Client: Which surface does the binder cover? The target is ferredoxin:thioredoxin reductase from Myxococcota, possibly a single domain of it.

Target sequence: MASEVAKAKVRKFVETYAAKGPYGLYPEAPVVESVIDGLAENLEAHGKLYCPCVPIEDALARGRELVCPCTPHHDDIARQGHCDCSLFAAKDFVVLRRPVVKDGGNGGP

Starting minibinder: SVDAMLKRLKSITISYIDDGKLEKDDDVEVLLLMLDNMHEEQPYEIARDTMEDILAKKGLSIP

Co-folded model of the target and the binder:
């Protein structure tokens, strides 16, 4: 389990990239927190922000390709709206699920 | 190369800290993390811009 100091540092890292770069955070906060926790664990254990959604042995073998922000994140976001680990997303990305309907109205502009 | 530019920016940041010109506060710690991890050209530019912003607040610049 990563320290709160490491988690806080990683959170600021991802927030800074989201604030200054072309992408935002994935729109589901629990998913983002899980990825931040995993990045912090890899930072403490392995010295770099290795992607937590890949087995660590595979991330170490691929090296900087899987260090956050990973090499494929631009292409993945362009193709599917979010990076593979679901940390970053296009600023207009929404998760496909039931629409929130106010006052039980029919959808529409 | 991006790796060479990251090493240069990290070395400059560390030199400013060692010379007492830059305090290693939370913002600088995040900058160092960015310089260690942002190997791609577009993320590198964000790390460089972040460094410029931090240094400008202290009256410093990237030489």
């Amino acid at each position: 389990m990563a320290s709160e100091v490491a988690k806080a540092k990683v959170r600021k890292f991802v927030e800074t990239y989201a604030a200054k770069g072309p992408y935002g955070l994935y729109p589901e906060a629990p998913v983002v927190e899980s990825v931040i926790d995993g990045l912090a664990e890899n930072l403490e254990a392995h010295g770099k922000l290795y992607c937590p959604c890949v087995p660590i042995e595979d991330a170490l073998a691929r090296g900087r390709e899987l260090v956050c922000p990973c090499t494929p994140h631009h292409d993945d976001i362009a193709r599917q709206g979010h990076c593979d680990c679901s940390l970053f997303a296009a600023k207009d990305f929404v998760v496909l699920r039931r629409p929130v309907v106010k006052d039980g109205g029919n959808g529409g502009p | 190369s991006v790796d060479a530019m990251l090493k240069r920016l990290k070395s400059i940041t560390i030199s400013y800290i060692d010379d007492g010109k830059l305090e290693k506060d939370d913002d600088v710690e995040v900058l160092l993390l960015m310089l260690d991890n942002m190997h791609e050209e577009q993320p590198y530019e964000i790390a460089r811009d972040t460094m410029e912003d931090i240094l400008a607040k202290k009256g410093l610049s990237i030489p």

Consultant: It covers a helix face running from target K9 to K20, with F13 and Y17 in the middle, and the neighbouring stretches around L49, P69 and H74. Every structure here is a model, and every outcome is a prediction from it, not a measurement.

Client: The starting design is our reference, and replacements always refer to the binder. What about E40Q + I46Q? Loop residue E40 hydrogen-bonds to target T71, and I46 in helix 3 lies against target Y17, K20 and G21.

Consultant: The pair is expected to hurt. Q40 bonds to the target backbone at P69 and C70, and Q46 to that of Y17. These bonds may not repay the lost charge and hydrophobic cover, though either replacement could be responsible.

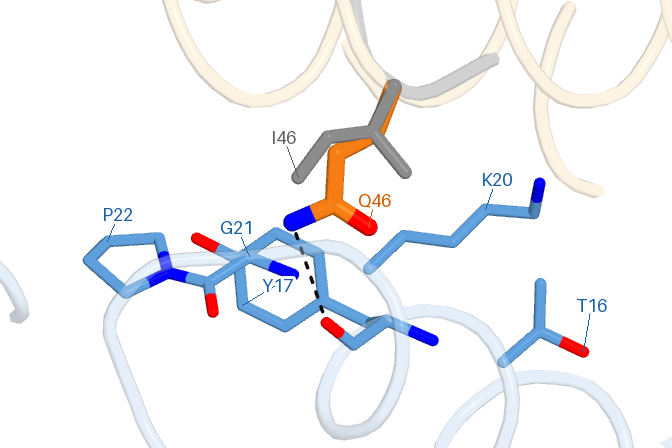
I46Q beside target Y17, K20 and G21, with the old side chain gray, the new one orange and target residues blue. These views use one predicted model apiece and draw its polar contacts as dashes; some don't hold up in repeat predictions, and the text doesn't count them.

Client: And M34T + E40L? M34 in helix 2 rests on target F13 and T16, while E40 has its bond to T71.

Consultant: This is a far poorer predicted binder. T34 reaches only F13, and L40 finds no lasting contact. A shorter side chain and a lost polar partner probably both cost something.

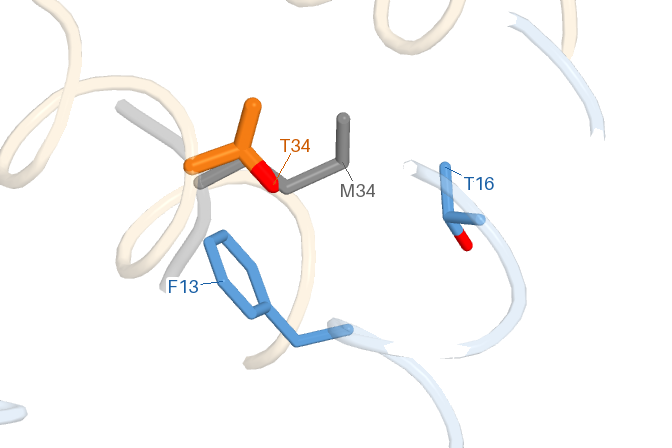
M34T with target F13 and T16.

Client: What does P43L do? That proline in helix 3 touches target Y17 and P69.

Consultant: It is predicted to be neutral, so the reference stands. Leucine meets the same residues, while small gains and losses elsewhere seem to cancel.

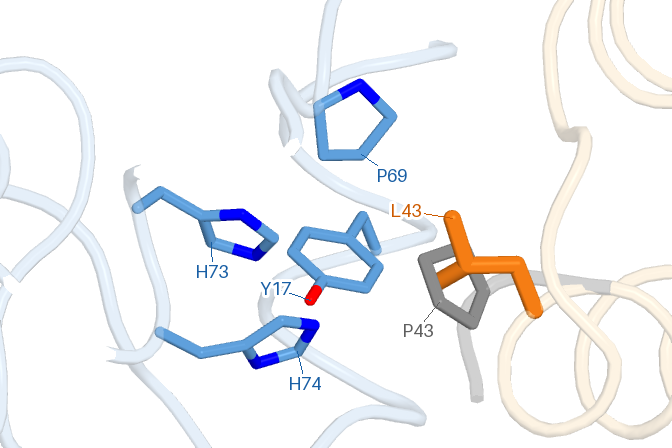
P43L near target Y17 and P69.

Client: How about N37F? N37 in helix 2 sits against target F13, L49 and V67, and hydrogen-bonds to the L49 backbone.

Consultant: The design is less likely to bind, by the model. The ring touches target L43, K48, L49 and V67 but cannot make that bond, and binder D36 loses its bond to the K48 backbone. Despite its greasy surroundings, this spot seems to want a polar group.

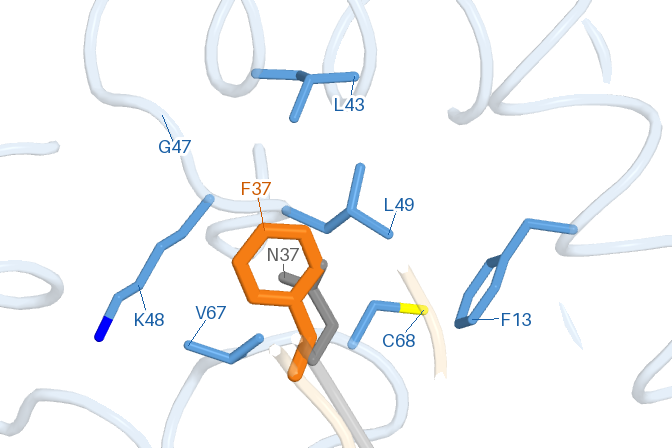
N37F among target L43, K48, L49 and V67.

Client: And Q42F? Q42 in helix 3 hydrogen-bonds to target Y17 and touches P22 and H74.

Consultant: It is predicted to diminish binding. Phenylalanine keeps those neighbours without the bond, and binder M38 and P43 both lose touch with target P69. The ring may disturb how this region seats.

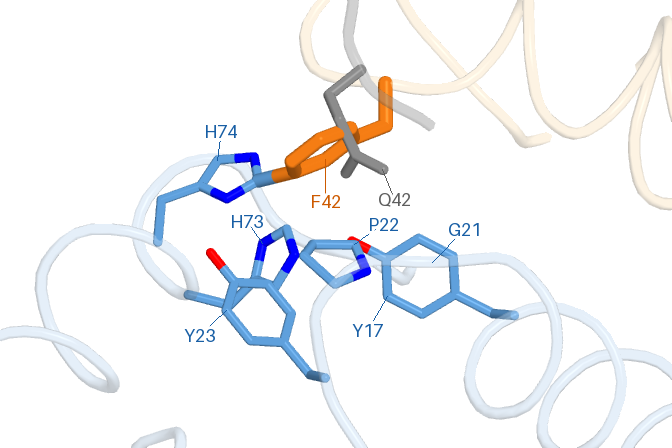
Q42F near target Y17, P22 and H74.

Client: What about N37Q + M38F? N37 has that backbone bond to target L49, and loop residue M38 lies on F13, Y17 and P69.

Consultant: Together they are expected to help, and this becomes the reference. Q37 bonds to the backbone of both target G47 and L49, while F38 sits against F13 and P69. A longer amide and a rigid ring plausibly suit these sites, but this round cannot divide the credit.

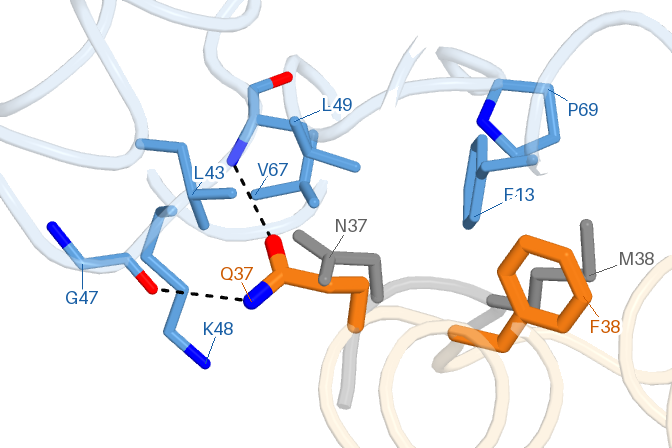
N37Q + M38F with target F13, G47, L49 and P69.

Client: How does L33M + T50E fare? L33 in helix 2 touches target K9, F13, L43 and L49; T50 in helix 3 touches K20.

Consultant: It is predicted to be deleterious. M33 keeps the same neighbours, and E50 adds contact with target T16 and a salt bridge to K20. The contacts don't explain the decline.

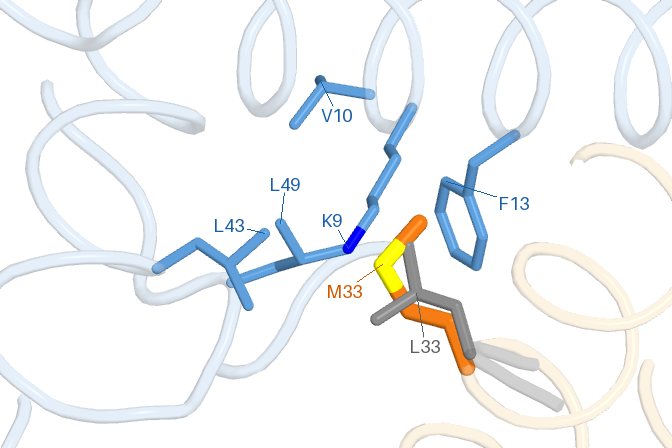
L33M among target K9, F13, L43 and L49.

Client: And P43Q + T50V? In the reference, P43 touches target P69, and T50 still meets K20.

Consultant: This is a better predicted binder and becomes the reference. The new residues keep the same partners. Elsewhere, binder D36 gains a salt bridge to target K48, while E40 leaves T71 and now bonds to H74. Valine may suit the hydrocarbon stem of K20, or removing proline may let helix 3 settle; neither is isolated.

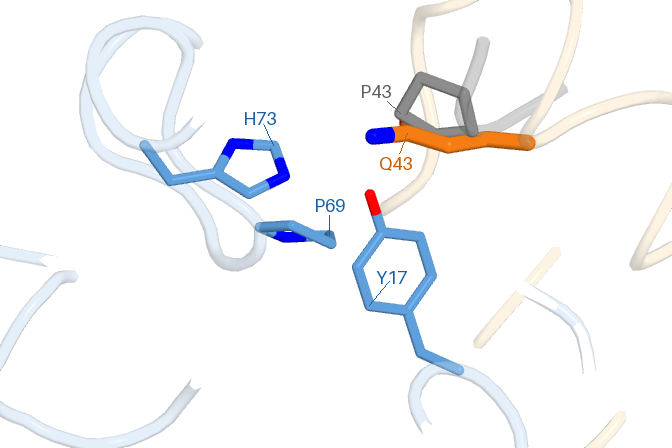
P43Q near target Y17, P69 and H73.

Client: What happens with E40W, given that E40 now leans on target H74 and hydrogen-bonds to it?

Consultant: It is expected to hurt badly. Tryptophan touches target H73 instead, the bond is gone, and binder Q43 loses P69. A small acidic group apparently suits these histidines much better than a bulky ring.

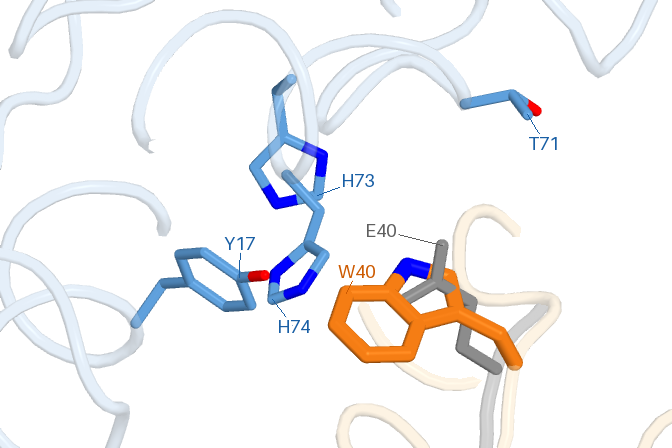
W40 from the E40W replacement, near target T71, H73 and H74.

Client: And D3E? D3 in helix 1 forms a salt bridge with target R64.

Consultant: Predicted binding is essentially unchanged, and we keep D3. Glutamate makes the same bridge, so length seems unimportant here.

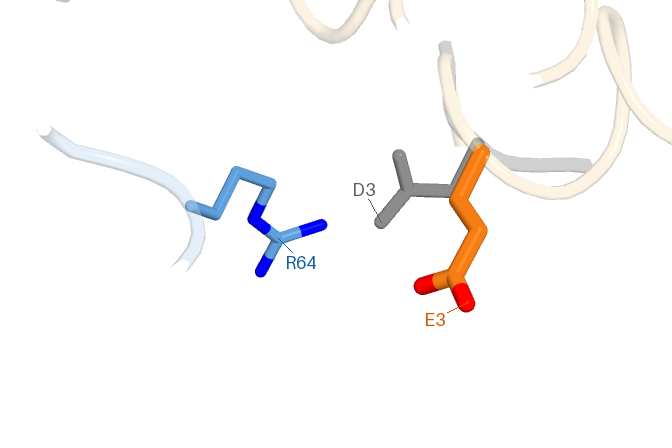
D3E with target R64.

Client: What about L33R + Q43I? L33 lies against target K9, F13, L43 and L49, and Q43 against P69.

Consultant: The design is much less likely to bind, by the model. R33 keeps those neighbours except K9, I43 only grazes the target, and binder Q37 loses its bond to the L49 backbone. A positive charge in a hydrophobic patch flanked by lysines is a plausible cause, though isoleucine may contribute.

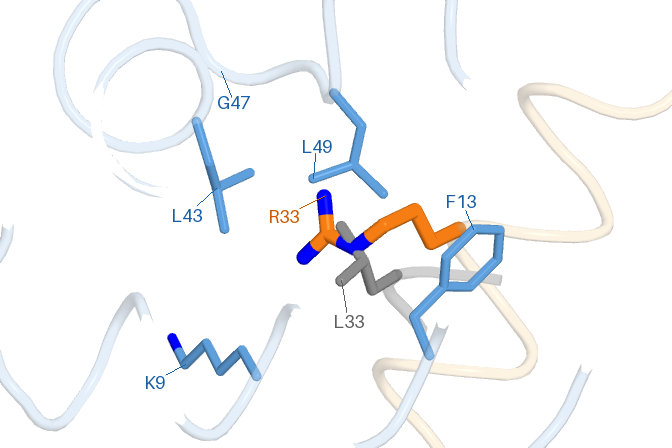
L33R among target K9, F13, L43 and L49.

Client: How about E29D + E40Q? E29 in helix 2 has a salt bridge to target K9, and E40 its bond to H74.

Consultant: The pair is predicted to diminish binding sharply. D29 scarcely reaches K9, and Q40 only brushes T71 and H74. Both polar links are lost, so either could account for it.

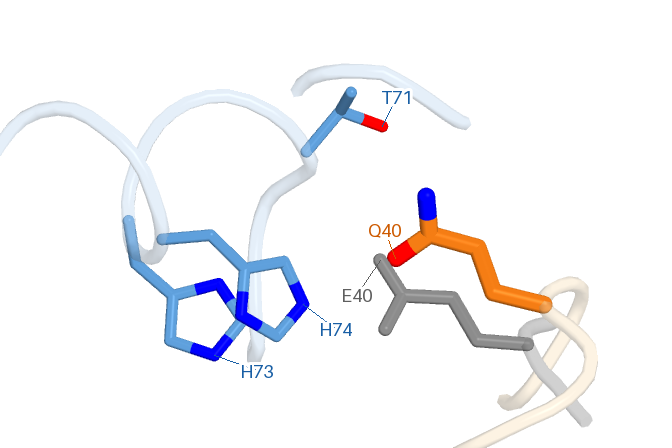
E40Q near target T71, H73 and H74.

Client: And D3V + E29L? Those acids pair with target R64 and K9, respectively.

Consultant: This is predicted to be neutral, leaving the reference in place. Both salt bridges vanish, and the new side chains hardly meet the target. These links look dispensable, which points toward E40Q as the larger problem in the previous round.

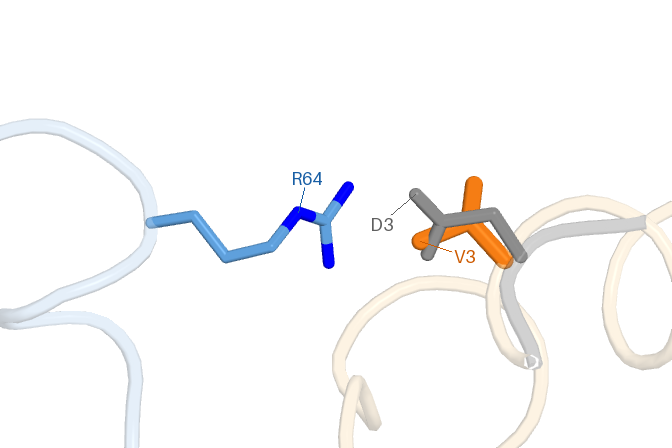
D3V with target R64.

Client: What does F38L do? In the reference, F38 contacts target F13, Y17 and P69.

Consultant: It makes a poorer predicted binder. Leucine keeps F13 and P69 but misses Y17, and binder Q43 loses P69. The larger aromatic ring probably fills this space more completely.

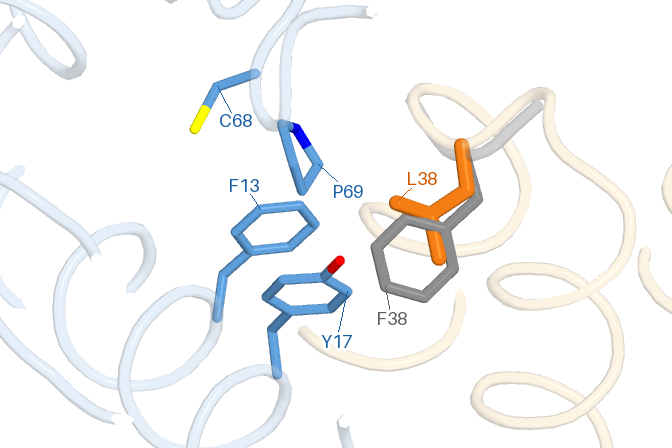
F38L among target F13, Y17 and P69.

Client: And D36E + E40M? D36 in helix 2 has its salt bridge to target K48, and E40 bonds to H74.

Consultant: That combination is predicted to be deleterious. E36 has no stable partner, and M40 touches T71 and H74 without a hydrogen bond. Binder H39 gains bonds, apparently too little to compensate. The blame cannot be split, but the result fits a preference for glutamate at binder position 40.

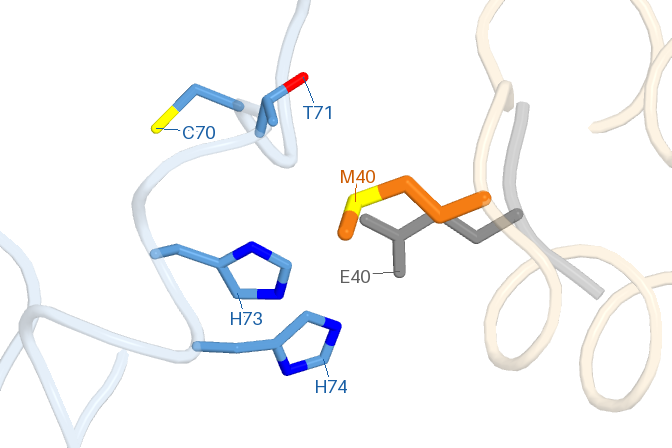
E40M near target T71, H73 and H74.

Client: What about V30N? V30 in helix 2 rests against target K9 and K12.

Consultant: It is predicted to boost binding and becomes the reference. N30 keeps K12 and hydrogen-bonds to target T16 and the F13 backbone. Binder D27 regains its salt bridge to K12, and D36 and Q37 recover backbone bonds, although L33 loses K9 and L49. The amide likely satisfies polar groups that valine cannot.

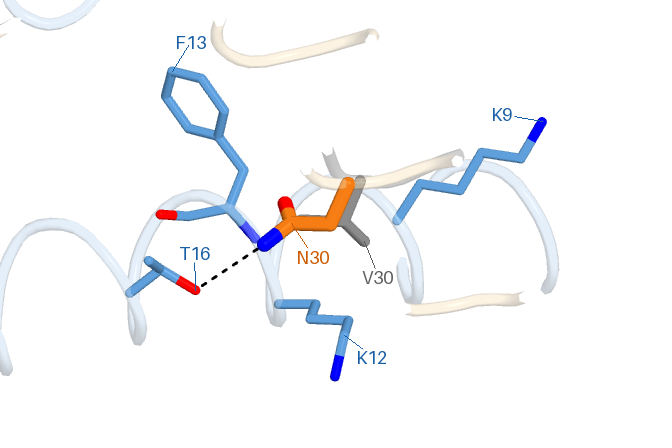
V30N beside target K12, F13 and T16.

Client: Which design comes out best overall?

Consultant: The one carrying V30N + N37Q + M38F + P43Q + T50V. It is a far better predicted binder than the start, and its interface is modelled with confidence.

Final sequence: SVDAMLKRLKSITISYIDDGKLEKDDDVENLLLMLDQFHEEQQYEIARDVMEDILAKKGLSIP

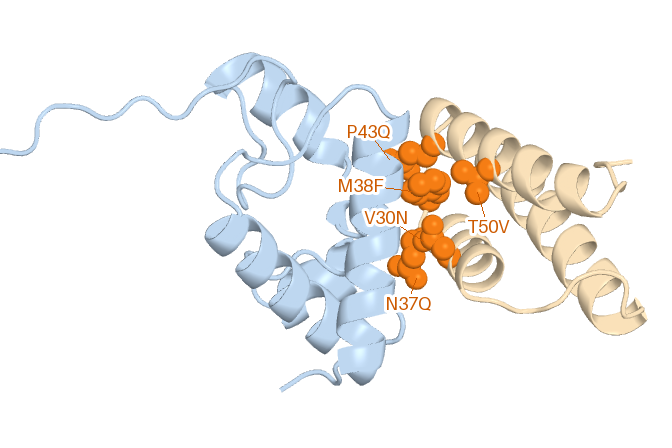
The whole final complex, with the target pale blue, the binder pale orange and side chains that differ from the start as orange spheres.

Client: So what does this target want from a binder?

Consultant: The predictions favor a hydrophobic centre over target F13, Y17 and P69, with polar anchors around it. At binder position 38, phenylalanine is preferred to leucine. L33, M34 and I46 supply further nonpolar cover and look worth keeping, though they change only in paired replacements.

For anchors, the predictions favor binder N30 toward target F13 and T16, an amide at 37 toward the L49 backbone, and glutamate at 40 near H74. Every design that replaces E40 is expected to bind less well. Binder Q43 and V50 are supported only as a pair, and the salt bridges from D3 and E29 appear optional.

The models argue against aromatic rings at binder positions 37, 40 and 42 and, less certainly, a positive charge at 33. An extra salt bridge or hydrogen bond does not by itself make a better predicted binder.